Client: The target is a bacterial anti-sigma factor antagonist, and my starting design is a 94-residue minibinder. How does it sit?

Target: MQIQDRKVDDILVVQPLEKRIDASVATEFKGKMVDWINTGSTRIVLDLSNVDFIDSSGLGAIVSSLKTIGNNGDLVISGIKETVMSLFRLTRMNRVFQIFSSEQEAIQALSKR

Starting design: LNKRIKKALEKLLKKKVKDVKKMANLAIKAMKKLGAISYEMEIEGDDVTVKFYFKDGTTLTVWFFKLKPREEEEEEEEEDEDGERVFFLYNLVQ

In silico complex, binder last:
Amino acid sequence: MQIQDRKVDDILVVQPLEKRIDASVATEFKGKMVDWINTGSTRIVLDLSNVDFIDSSGLGAIVSSLKTIGNNGDLVISGIKETVMSLFRLTRMNRVFQIFSSEQEAIQALSKR
Amino acid sequence: LNKRIKKALEKLLKKKVKDVKKMANLAIKAMKKLGAISYEMEIEGDDVTVKFYFKDGTTLTVWFFKLKPREEEEEEEEEDEDGERVFFLYNLVQ
Repeated sequence: MQIQDRKVDDILVVQPLEKRIDASVATEFKGKMVDWINTGSTRIVLDLSNVDFIDSSGLGAIVSSLKTIGNNGDLVISGIKETVMSLFRLTRMNRVFQIFSSEQEAIQALSKR
Repeated sequence: LNKRIKKALEKLLKKKVKDVKKMANLAIKAMKKLGAISYEMEIEGDDVTVKFYFKDGTTLTVWFFKLKPREEEEEEEEEDEDGERVFFLYNLVQ
């Protein structure tokens, strides 16, 4: 699974390069997220601007990442496409995650915390 | 069957149940009414996963968990709880 990551101050920006986050990559994606969180990166922007599709396994990995952060930080979403937003709305995960139209807006929101 | 399962899960998601096991039990009752012939339950920490088996080979796996919604201010004012609500994700396979 191809993922770009970078730091802006203490914020980790994670951008999957895959067009799909599904059962074929969900375990690997979760593993990378958990590893970053366990090594101290607990304020995360997940940029989904390249992602055309997420299934329940992919969304499960995102939810598991937030649960791993717990009260030690936050995970926010940027660049979500309508197909993926529909899944978030269907599962009510749009009530759990803050969603921003751009990576920069997400970074700014986390910087104020 | 698939459409009926999805509608039942949508109704379940609207319930204000704050106990993961209670929500799972409500799901079990609903799926039995829809013809589930058996189920398997796994408890992992505070989470519950239930896999339902239907006669036509359809399977439904539901993962129940708690998270704090970002609009919890409306809920936090009333209770001493940590503001968490029960959510679930599911996978329906035919």

Consultant: The binder lays two strands across a largely helical patch. Its W63, F65, L67, F87 and L89 cover a mostly nonpolar surface that includes target L59, V63, L66, M93 and V96. Binder D47 forms a salt bridge with target K67, binder R70 pairs backbones with target R95, and binder L13 rests against target T91 and R92. All structures and outcomes here come from computational predictions of the interface, not measurements.

Client: What does R70Y/F87I do in the first trial?

Consultant: It makes a far poorer predicted binder. In the loop, Y70 keeps the backbone hydrogen bond to target R95 and adds a bond to Q98. On strand 4, however, F87 covers target R92, M93 and V96, whereas I87 only grazes the latter two. Losing the ring is the likelier cause, though the mutations aren't separated.

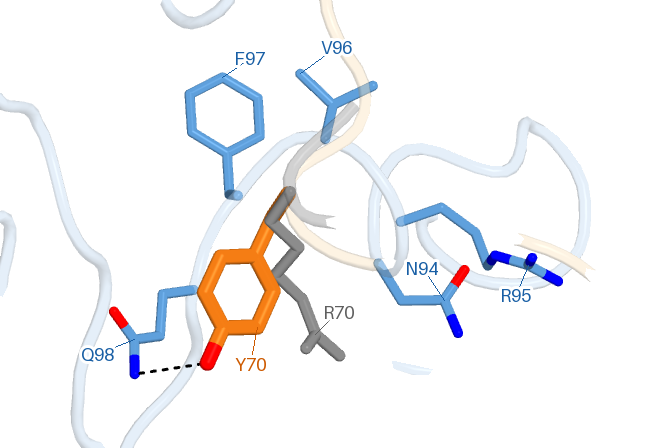
R70Y near target R95, V96 and Q98, with the old side chain gray, the new one orange and target residues blue. In every panel, a dashed line is a polar contact in that particular model; the description keeps to bonds found in a majority of the models.

Client: And L13W/K66Y?

Consultant: This is a poorer predicted binder. On helix 1, tryptophan keeps target R92 but loses T91, while Y66 on strand 3 preserves the backbone bond to target K67. Binder F65 also loses target M93, so two larger side chains seem to yield less packing.

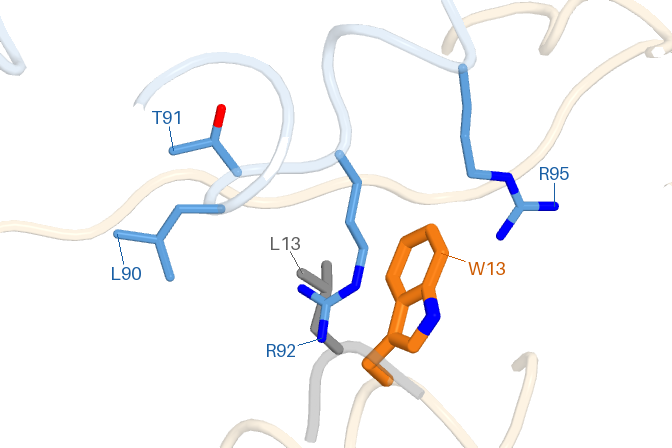
L13W beside target T91 and R92.

Client: How about R70K/L89F?

Consultant: The result is a far poorer predicted binder. R70 originally bonds to target R95, and L89 on strand 4 touches target L59 and T91. The variant can't be placed reliably, so its contacts offer no explanation.

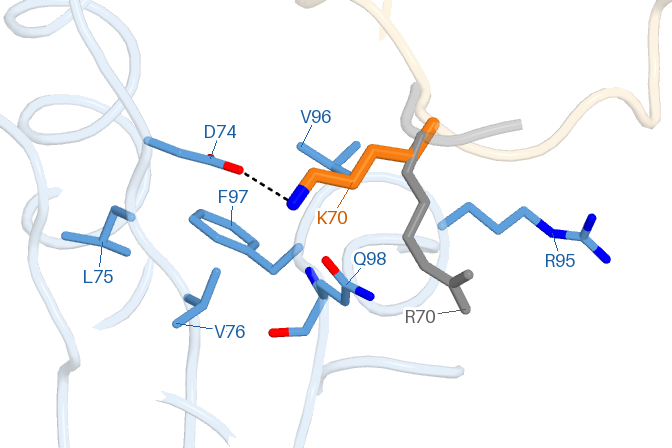
R70K with target R95, V96 and Q98.

Client: What happens with L13Q/Y90S?

Consultant: Predicted binding is about the same, so the start remains the parent sequence. Glutamine trades leucine's packing against target T91 for a hydrogen bond to its backbone. On strand 4, Y90 only brushes target S56 and L90, and serine still skims S56, so there may be little to lose.

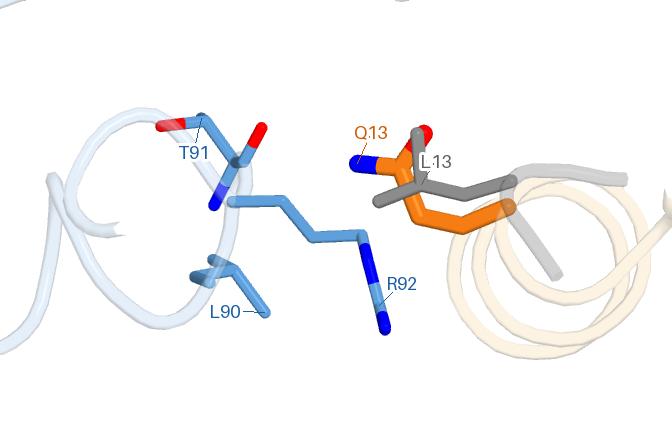
L13Q near target L90, T91 and R92.

Client: And L89M alone?

Consultant: That gives a far poorer predicted binder. Methionine keeps target L59 but leaves T91 for G60 and V63. Both side chains are hydrophobic, which suggests that leucine's branched shape matters here.

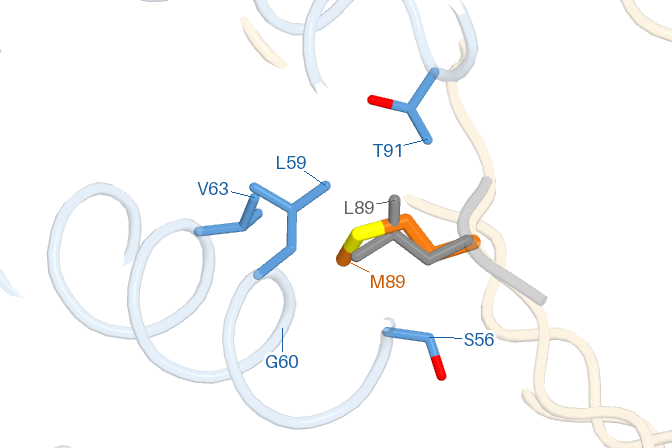
L89M among target L59, G60, V63 and T91.

Client: How does L67F/E71S fare?

Consultant: It comes out a poorer predicted binder. On strand 3, phenylalanine retains target L66 and V96 but loses K67, while loop residue 71 gives up a faint touch on target R95. New contacts appear elsewhere, but binder W63 loses target G60. The larger ring may shift how the strands sit.

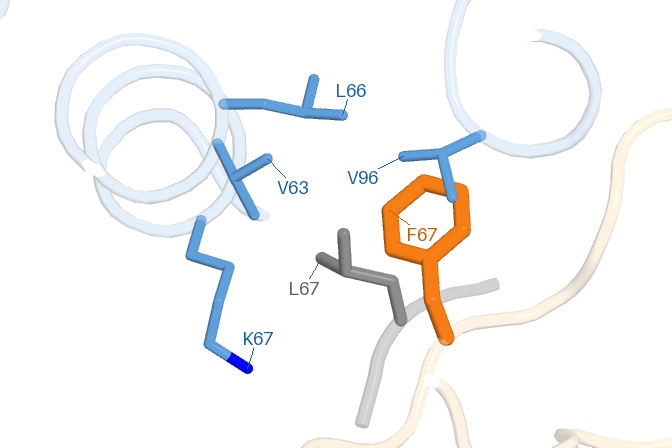
L67F beside target L66, K67 and V96.

Client: What about L13R?

Consultant: This is a better predicted binder, and it becomes the parent sequence. Arginine still lies against target T91, gives up R92, and hydrogen-bonds to the backbone of target L90. Its long stem and polar tip plausibly let it pack while reaching a carbonyl, which leucine's side chain cannot bond to.

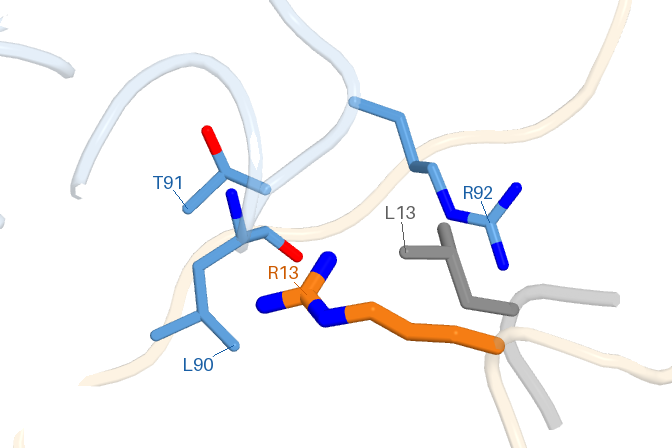
L13R near target L90, T91 and R92.

Client: And R13L/E72S?

Consultant: The pair makes a poorer predicted binder. Leucine touches target R92 but loses both the L90 bond and the T91 contact. Binder loop position 72 has no stable contact either way, so the reversal probably accounts for the decline.

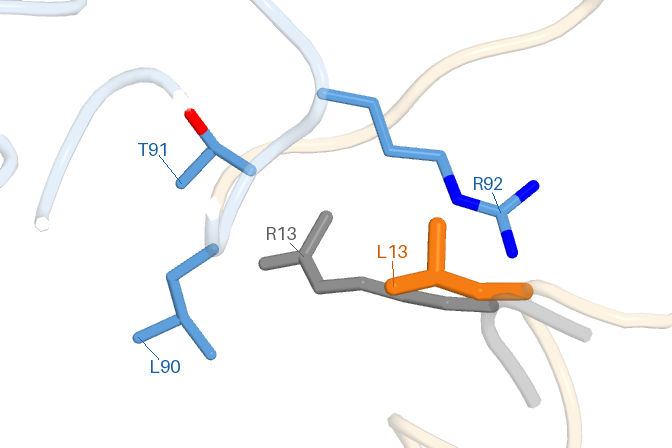
R13L near target L90, T91 and R92.

Client: What does E73A do?

Consultant: Predicted binding is essentially unchanged, and the mutation isn't kept. The loop glutamate has no lasting contact, and alanine just grazes target R95. Binder E77 gains a salt bridge to that arginine while binder R13 loses target T91, changes that may offset each other.

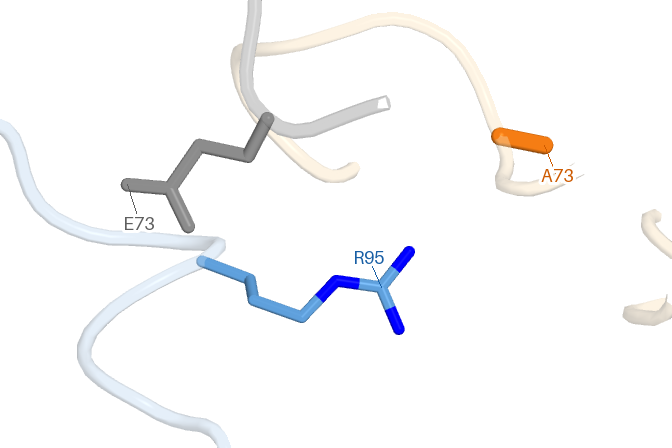
E73A near target R95, with the old binder laid onto the new pose.

Client: How does the trial of F65Q/K66R go?

Consultant: It yields a poorer predicted binder. F65 on strand 3 sits against target V63 and M93, whereas glutamine hardly reaches target V63 and K67. R66 turns a faint contact with target K67 into a backbone hydrogen bond, apparently too little to replace the nonpolar packing.

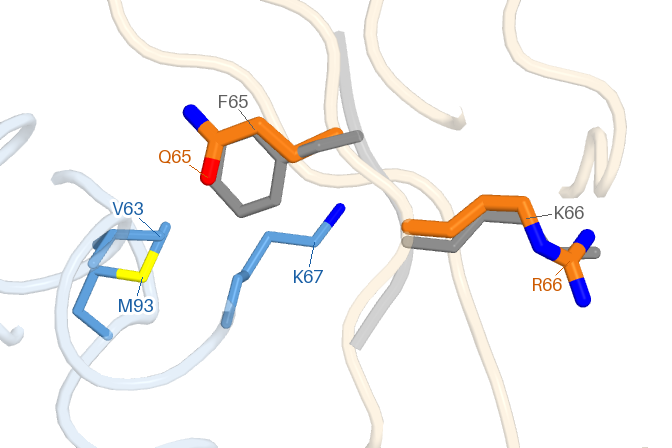
F65Q/K66R with target V63, K67 and M93.

Client: And F65D/E73Y?

Consultant: That variant is a far poorer predicted binder. Aspartate forms a salt bridge with target K67 but abandons V63 and M93, and binder position 73 has no steady contact before or after. A charge pair seems a bad exchange for a ring covering this hydrophobic patch.

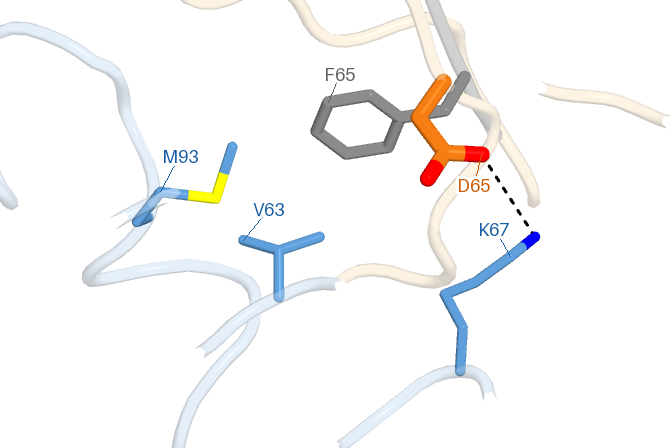
F65D with target V63, K67 and M93.

Client: What about Y90F?

Consultant: It is neither a better nor a poorer predicted binder, so tyrosine stays. Both residues make a backbone hydrogen bond to target S56, which suggests the tyrosine hydroxyl adds little.

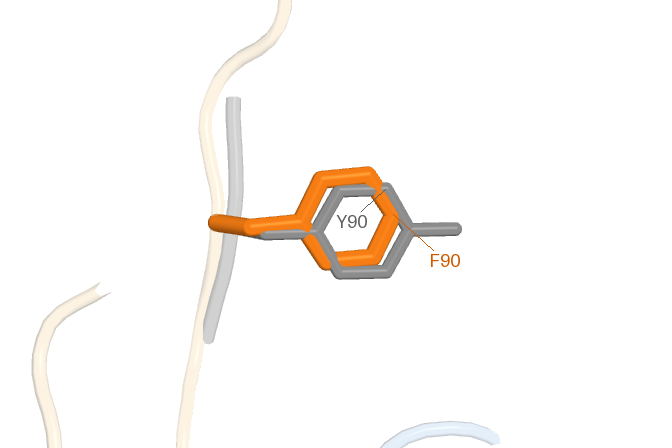
Y90F, with no target residue close enough to be drawn.

Client: And E73R?

Consultant: Predicted binding stays level, and the parent sequence stands. Arginine brushes target R95, where glutamate has no steady contact. Binder W63 and F65 pick up target S64 and K67 respectively, without evident benefit.

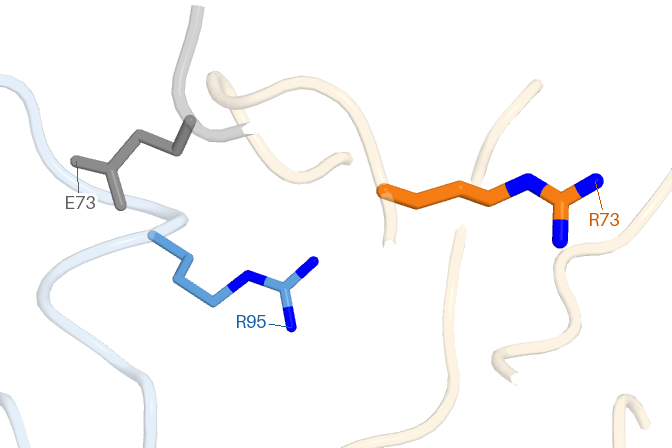
E73R near target R95, with the old binder laid onto the new pose.

Client: What comes of R70D?

Consultant: A poorer predicted binder. In the current parent sequence, R70 forms a salt bridge with target D74 and lies against V96. Aspartate keeps the backbone bond to target R95 and touches Q98, but loses both of those contacts, presumably because it is short and negative.

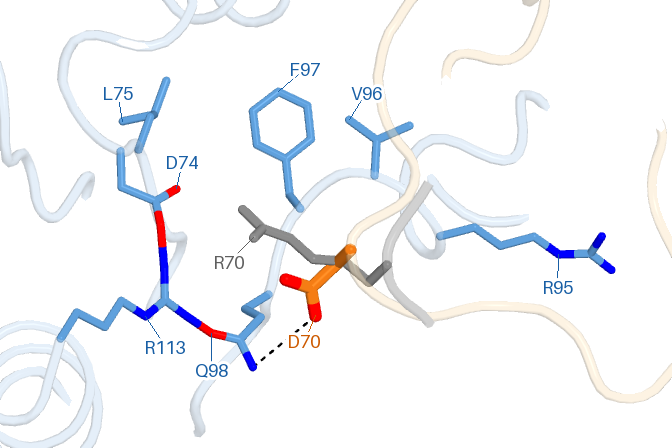
R70D with target D74, R95, V96 and Q98.

Client: How about P69V/E79V?

Consultant: Together they give a better predicted binder, and both enter the parent sequence. V69 rests on target R95 as proline does, and position 79 has no settled contact in either form. Nearby, binder K68 gains a hydrogen bond to target N71, and binder E73 settles against target R95. Replacing proline may let the loop adjust, but neither mutation can be credited alone.

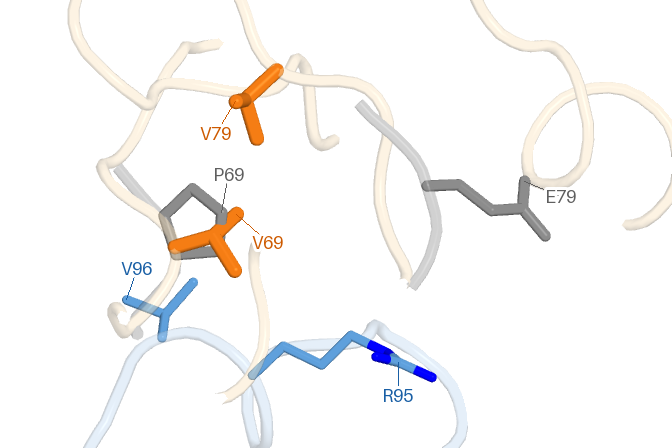
P69V/E79V with target R95 and V96.

Client: And K14D/E77G?

Consultant: This is a better predicted binder, and both loop mutations carry forward. K14 has no stable partner, whereas D14 forms a salt bridge with target R92. Binder R13 now lies against that same arginine, so the aspartate may ease the meeting of two positive charges. Position 77 has no steady contact before or after, though a contribution from glycine can't be excluded.

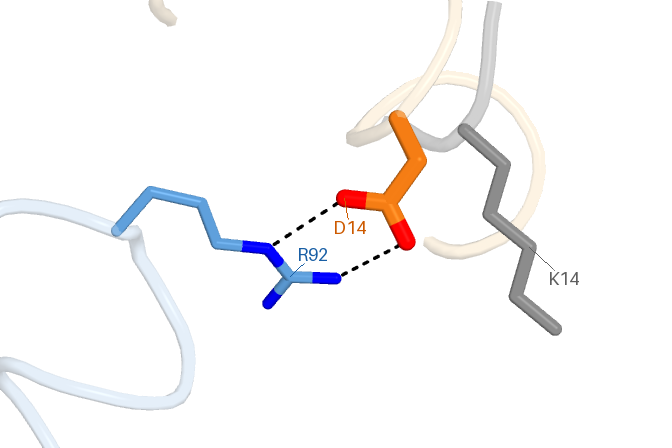
K14D beside target R92.

Client: What does F87I/Y90D do?

Consultant: It produces a far poorer predicted binder. Isoleucine keeps target M93 but loses R92 and V96, while D90 retains the backbone bond to target S56. Binder R13 also loses target L90 and T91, and binder F65 loses target M93. Both trials containing F87I point toward a need for the ring, although each includes another mutation.

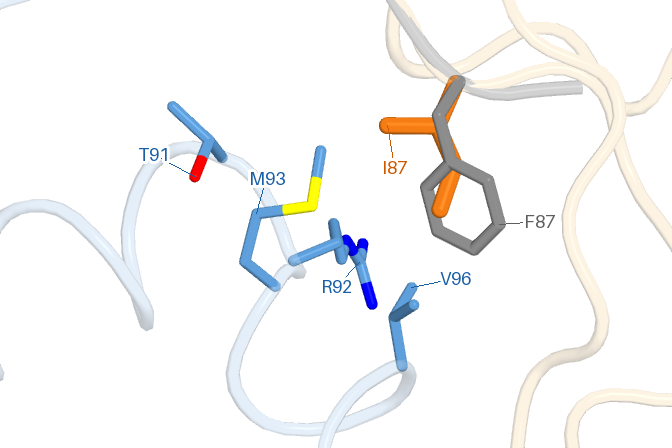
F87I among target R92, M93 and V96.

Client: Which design is best overall?

Consultant: The one carrying L13R/K14D/P69V/E77G/E79V. It is a far better predicted binder than the start, with a confidently modelled interface.

Final design: LNKRIKKALEKLRDKKVKDVKKMANLAIKAMKKLGAISYEMEIEGDDVTVKFYFKDGTTLTVWFFKLKVREEEEEEGEVDEDGERVFFLYNLVQ

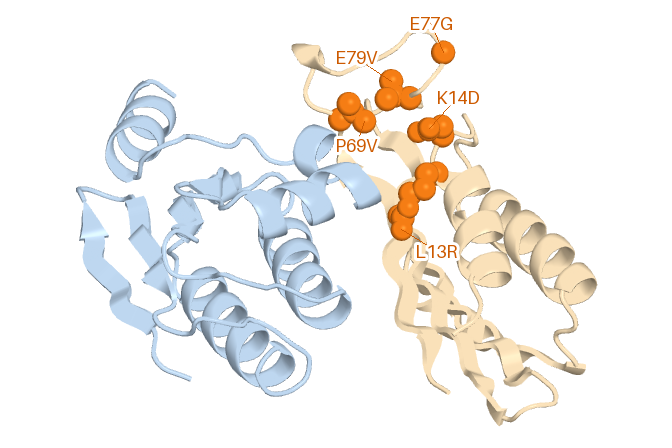
The whole final complex, with the target pale blue, the binder pale orange and side chains that differ from the start as orange spheres.

Client: So what does this target want from a binder?

Consultant: The predictions favor a closely fitted hydrophobic center: phenylalanine at binder positions 65 and 87 over target V63, M93 and V96, and leucine at 67 and 89. Binder W63 belongs to this center too, though no trial changes it.

Around the rim, they favor arginine at 13 reaching the target L90 backbone, and arginine at 70, whose backbone pairs with target R95. Binder D14 and D47 complement target R92 and K67, and V69 rests on target R95, although D47 is untested and the gains with D14 and V69 come from paired mutations. Binder positions 73 and 90 tolerate some variety.

They argue against methionine at 89 and aspartate at 70 and, less directly, against polar residues at 65, isoleucine at 87 and phenylalanine at 67. The better predicted binders add polar contacts at the edge while leaving the central packing intact.